A binder for YhaI, an uncharacterized protein from Bacillus subtilis, faces a mixed chemical problem. The largely helical site sets leucine, isoleucine and tyrosine among acidic and basic side chains, so a partner must cover greasy surface without burying an unpaired charge.

Target sequence: MDSMDHRIERLEYYIQLLVKTVDMDRYPFYALLIDKGLSKEEGEAVMRICDELSEELATQKAQGFVTFDKLLALFAGQLNEKLDVHETIFALYEQGLYQELMEVFIDIMKHFD

Starting minibinder, 67 residues: SPEELKKRLERAAYDLEIAFKAFKESDDPGNVEEHNSFVDTEKRAKALLEEVEEAIAALEAETGIPN

Structure prediction before any mutation:
């Protein structure tokens, strides 16, 4: 086990070094996944939540809805507990992922009067 | 435990996959210096992913009957 443990520690270290060479300024959601230590399954689950809510948004818009507060509540209730809701929304938006859905969420969070 | 070690490797591989995906999207083939740097980094990332896959396979061989 010591040799396998050392092999894995070396690989983890090399991966950390290589990841540091990548400029993640334009990829804040990917940076967030790495920084918070989400697994592949956890990251894919976040994306599935966004996929499902994006489809629901399109459906509600087609039905004539103009307010979407329930979608934000569903997102917040389903989001992985490692992730902050506001931070995740802005990271997705700035990376250009799920832009229509994120714009709706950001608009709600601004609390327009 | 072998399962815990496997999970650590899978997380590391995912982090590298994500970073590499971002790196590929930033490539500028019109800038020779940046493109050459991208190609070198891509080679290093692919070699590292291969080593990770081999380590995972070794862990799986330790935990199960070979198929």
């Amino acid at each position: 086990m010591d040799s396998m443990d050392h092999r894995i520690e070396r690989l983890e270290y090399y991966i950390q070094l290589l990841v540091k060479t990548v400029d993640m300024d334009r990829y804040p959601f990917y940076a967030l996944l790495i920084d918070k230590g989400l697994s592949k399954e956890e990251g894919e689950a976040v994306m599935r939540i966004c996929d499902e809510l994006s489809e629901e948004l399109a459906t509600q818009k087609a039905q004539g809805f103009v307010t979407f507060d329930k979608l934000l509540a569903l997102f917040a209730g389903q989001l992985n507990e490692k992730l902050d809701v506001h931070e995740t929304i802005f990271a997705l938006y700035e990376q250009g992922l799920y832009q229509e859905l994120m714009e709706v969420f950001i608009d709600i969070m601004k609390h327009f009067d | 435990s072998p399962e815990e070690l496997k999970k650590r490797l899978e997380r590391a591989a995912y982090d590298l996959e994500i970073a590499f995906k971002a790196f590929k999207e930033s490539d500028d083939p019109g800038n020779v210096e940046e493109h050459n740097s991208f190609v070198d980094t891509e080679k290093r990332a692919k070699a590292l992913l291969e080593e990770v896959e081999e380590a995972i396979a070794a862990l799986e061989a330790e935990t199960g009957i070979p198929n």

At each step, a script made replacements in the parent sequence, meaning the best binder so far. All structures and effects on binding were computed, and none was measured.

## Step 1: position 44

The first replacement was R to E at position 44, in the binder's second helix. The starting design had no reliable pose from which to read contacts. Computationally, the variant bound comparably to the parent sequence. Reversing the charge left the pose unresolved, and R44 stayed.

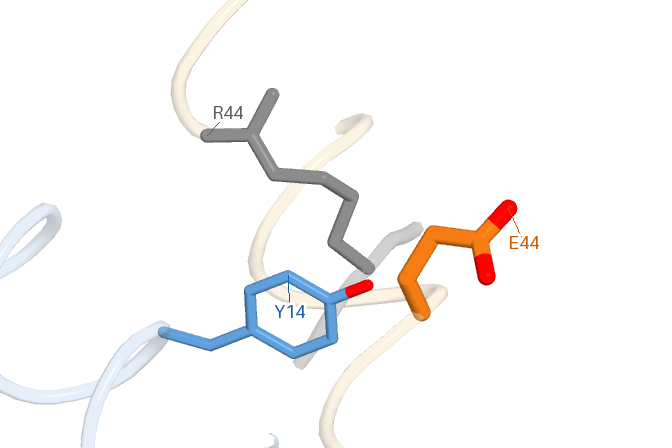
R to E at position 44 near target Y14, with the old side chain gray, the new one orange and target residues blue. Only one of the repeated predictions is pictured each time, with dashes for its possible hydrogen bonds; some don't hold up in repeat predictions, and the text doesn't count them.

## Step 2: position 3

Next came E to R at position 3, in the first helix, where the old contacts were equally uncertain. This variant probably bound more strongly, by prediction, and became the parent sequence. A defined pose emerged, but R3 made no lasting contact with the target, leaving the gain unexplained.

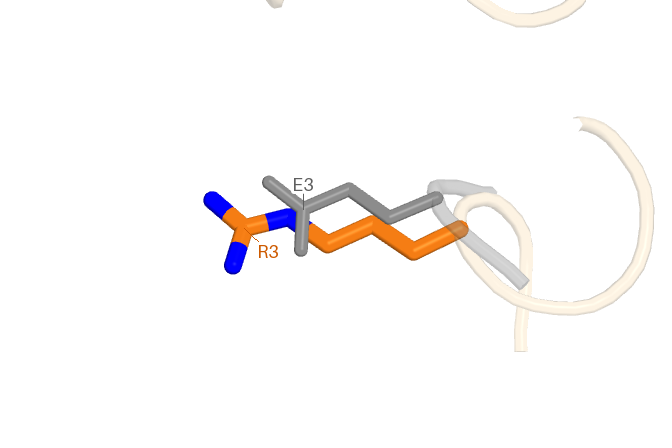
E to R at position 3, with no target residue near enough to draw.

## Step 3: positions 5 and 37

L to Q at position 5 accompanied S to A at position 37. L5 had rested against target I8, while S37 had no regular partner. Predicted binding was better than that of the parent sequence, and both replacements were kept.

Q5 touched target M4 and I8 and hydrogen-bonded to target D5, while A37 remained unengaged. Glutamine may suit this mixed patch by offering both methylenes and an amide, although it was not tested alone.

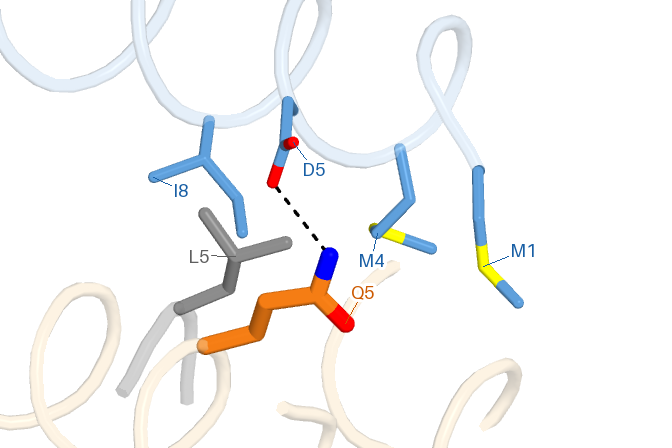
L to Q at position 5, beside target M1, M4, D5 and I8.

## Step 4: positions 25 and 55

This step combined E to A at position 25 with A to E at position 55. E25 had packed against and hydrogen-bonded to target Y27, and A55 had touched target R7. With both included, the binder was expected to underperform the parent sequence, so they were dropped.

E55 formed a salt bridge with target R7, while A25 kept the packing but lost the hydrogen bond. The bridge may not have repaid the cost of stripping water from its charges.

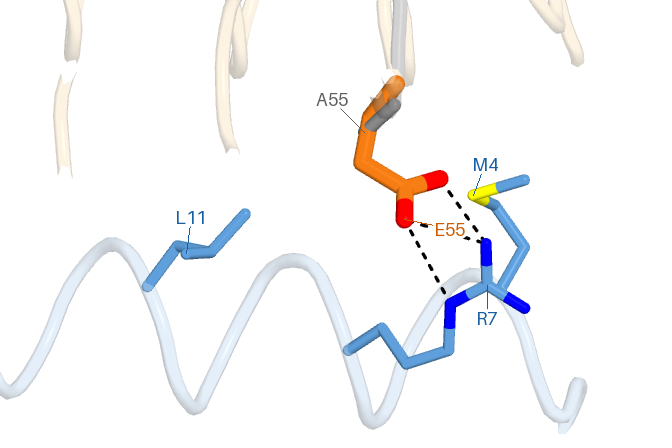
A to E at position 55, beside target M4, R7 and L11.

## Step 5: positions 35 and 58

H to Y at position 35 came with A to E at position 58. H35 had no steady partner, and A58 had grazed target M4 and R7. Computationally, the variant bound much like the parent sequence, which was retained. Y35 stayed unengaged and E58 paired with target R7, but binder E51 lost its bridge to target R10, perhaps an even trade.

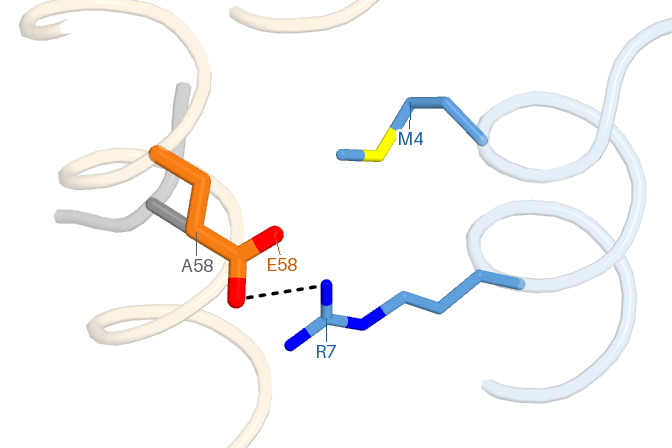
A to E at position 58, beside target M4 and R7.

## Step 6: positions 18 and 34

The replacements were I to L at position 18 and E to I at position 34. Binder I18 had nestled against target Y30, L33 and I34, while E34 had no consistent contact. The variant was predicted to bind far more strongly and became the parent sequence.

Binder L18 kept the same partners, and binder I34 only brushed target T21. Salt bridges appeared from binder R8, E17 and D27 to target D5, K40 and R26, respectively. Leucine branches farther from the backbone and favors helices, so it may have seated the first helix better, but neither replacement was isolated.

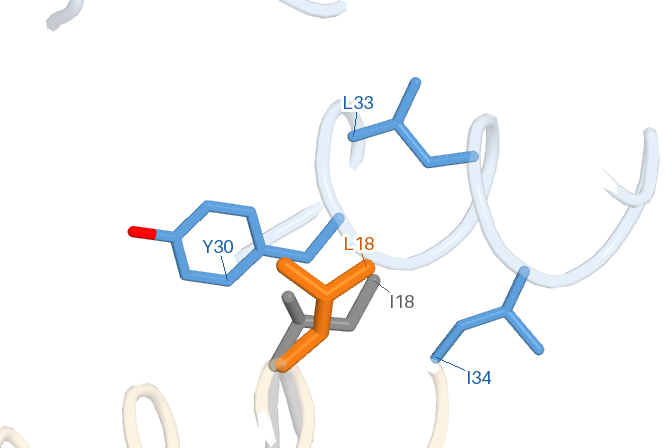
I to L at position 18, beside target Y30, L33 and I34.

## Step 7: position 15

D to I at position 15 replaced an acid lying against target I34. Modelled binding was on par with that of the parent sequence, and D15 stayed. The isoleucine reached target I15 as well as I34, but extra hydrophobic contact here apparently offered little.

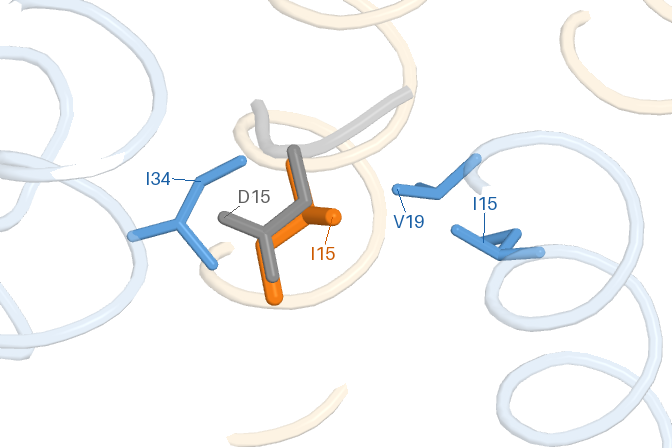
D to I at position 15, beside target I15, V19 and I34.

## Step 8: position 27

D to E at position 27 lengthened a binder loop residue that had formed a salt bridge with target R26. With this replacement, the binder was expected to fall far behind the parent sequence, so it was discarded.

E27 found no stable partner, and binder R8 lost its bridge to target D5. Because the charge was unchanged, the likely cause was geometry, with the shorter aspartate better fitting the loop.

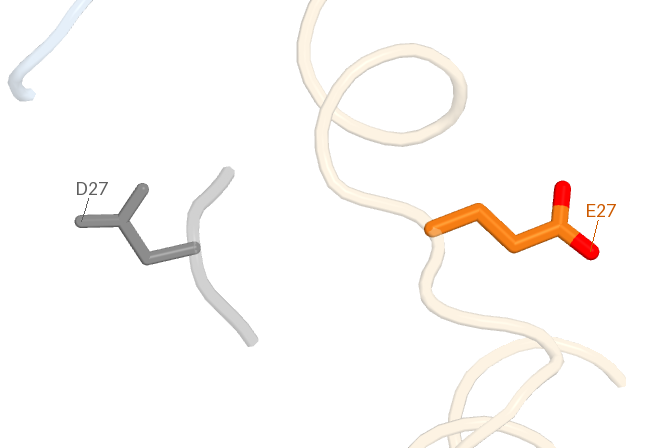
D to E at position 27, with no target residue within drawing range.

## Step 9: positions 5 and 15

Q to V at position 5 joined D to H at position 15. Q5 had contacted target M4, D5 and I8, and D15 had touched target I34. Computationally, the variant bound unfavorably compared with the parent sequence and was set aside.

V5 retained only target I8. H15 added packing against target G37 and a hydrogen bond to the backbone of target L38. Valine's short reach may have outweighed those additions, though histidine could also have been costly.

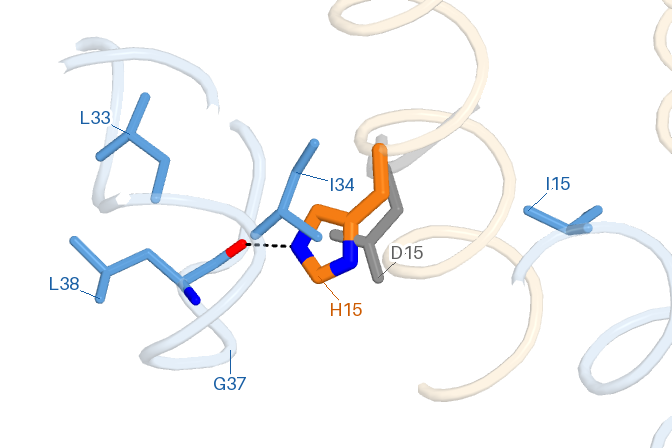
D to H at position 15, beside target I15, L33, I34, G37 and L38.

## Step 10: position 41

T to I at position 41 altered a second-helix residue lying across target Y14, I15 and L18. By prediction, the variant probably bound about as strongly, and T41 remained. Isoleucine met the same partners, suggesting that the shared branched shape mattered more than threonine's hydroxyl.

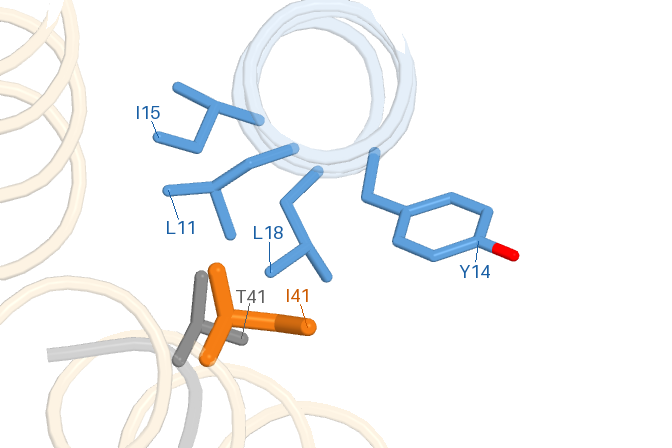
T to I at position 41, beside target L11, Y14, I15 and L18.

## Step 11: positions 5 and 45

Q to Y at position 5 was paired with A to Y at position 45. Q5 had hydrogen-bonded to target D5 beside M4 and I8, and A45 had skimmed target L11. Computed binding was level with that of the parent sequence, so neither was kept.

Y5 covered the same neighbors without the hydrogen bond, and Y45 still hardly reached target L11. Broad packing may have substituted for the polar contact.

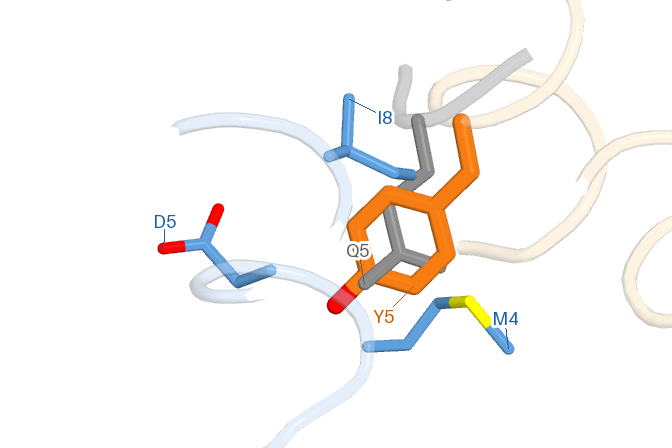
Q to Y at position 5, beside target M4, D5 and I8.

## Step 12: position 41

T to M at position 41 again replaced the threonine spanning target Y14, I15 and L18. With methionine included, the binder was predicted to trail the parent sequence, which stood. M41 held only target L18, so a flexible, unbranched chain probably fitted less well than threonine or isoleucine.

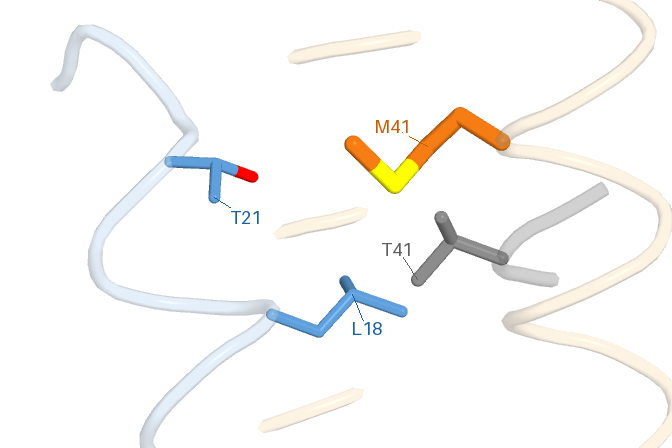
T to M at position 41, beside target L18 and T21.

## Step 13: positions 25 and 61

E to A at position 25 returned, now with A to E at position 61. E25 had made packing contact and a backbone hydrogen bond with target Y27, while A61 lacked a steady partner. Computationally, the variant bound comparably to the parent sequence and was not adopted.

A25 just grazed target Y27, and E61 stayed free. This tolerance hinted that E55 was the liability in step 4, although the parent sequence had since changed.

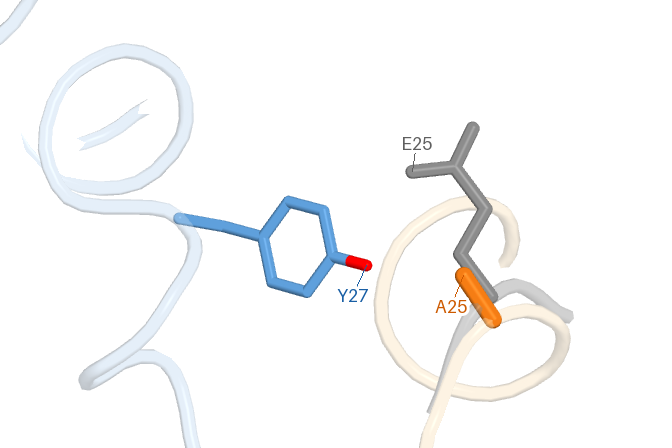
E to A at position 25, beside target Y27.

## Step 14: positions 25 and 41

E to Q at position 25 came with T to V at position 41. E25 had engaged target Y27, and T41 had covered target Y14, I15 and L18. The variant was predicted to bind about as strongly, leaving the parent sequence in place.

Q25 preserved the old contacts, and V41 kept target I15 and L18, again suggesting that branching suited position 41. Binder D27 lost its bridge to target R26, so that loss alone probably did not explain step 8.

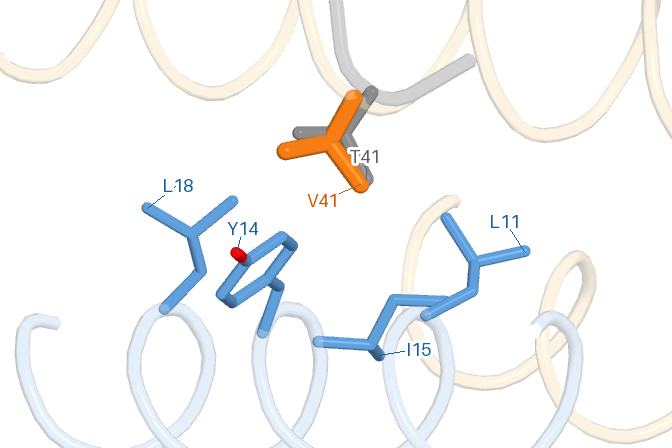
T to V at position 41, beside target L11, Y14, I15 and L18.

## Step 15: position 48

L to W at position 48 enlarged a second-helix residue touching target M4, R7 and L11. Predicted binding was on par with that of the parent sequence, and L48 stayed. Tryptophan met the same residues, so the site seemed to accept bulk without rewarding it.

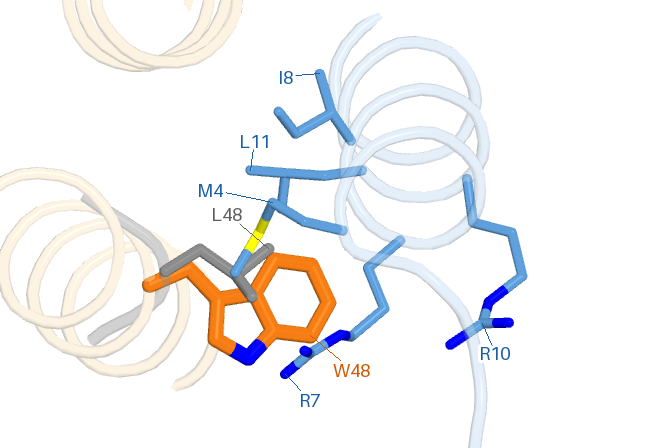
L to W at position 48, beside target M4, R7, I8, R10 and L11.

## Step 16: positions 8 and 18

R to H at position 8 was combined with L to R at position 18. R8 had bridged target D5 and E12 while lying on target I8, and binder L18 had sat against target Y30, L33 and I34. With both included, the binder was expected to fall far short of the parent sequence, and they were rejected.

No reliable pose remained. Histidine is shorter than arginine and mostly neutral, and R18 would bring charge to a hydrophobic patch, so either could have been responsible.

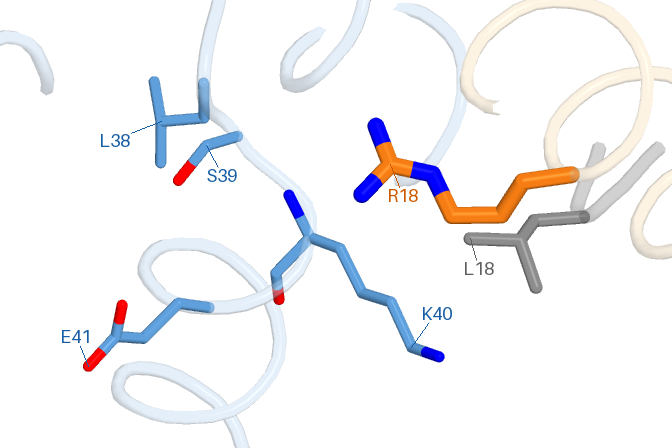
L to R at position 18, near target L38, S39, K40 and E41.

## What the predictions favored

The best design came from step 6 and was predicted to bind far better than the start. It carried the new residues R3, Q5, L18, I34 and A37.

Final sequence: SPREQKKRLERAAYDLELAFKAFKESDDPGNVEIHNAFVDTEKRAKALLEEVEEAIAALEAETGIPN

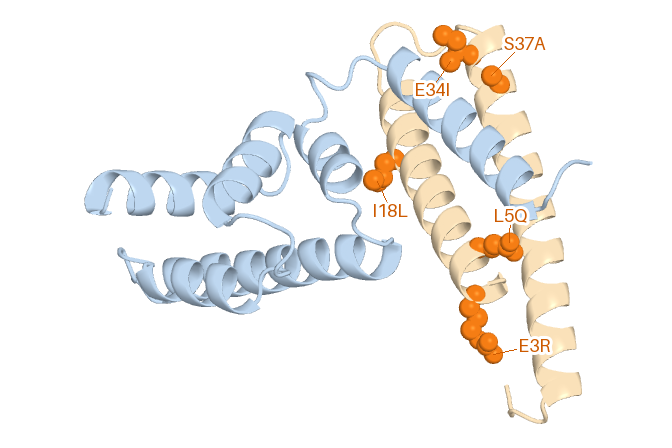
The final complex, with the target pale blue, the binder pale orange and side chains differing from the start as orange spheres.

The predictions favored hydrophobic packing bordered by paired charges. Binder L18 covered target Y30, L33 and I34, binder F38 met target L18 and V22, and binder L48 lay against target M4, R7 and L11. Around them, binder R8 paired with target D5 and E12, while binder E17, D27 and E51 met target K40, R26 and R7, respectively. F38, E17 and E51 were never varied, so their roles rested on the modelled structure alone.

On the binder, position 5 appeared to want a side chain long enough to reach target M4, such as glutamine or tyrosine. Position 27 favored the short acid aspartate, and position 41 favored branching next to the backbone, as in threonine, valine or isoleucine. The predictions argued against glutamate at 27 and methionine at 41 and, less certainly because the replacements came together, against giving up arginine at 8 or placing a charge at 18.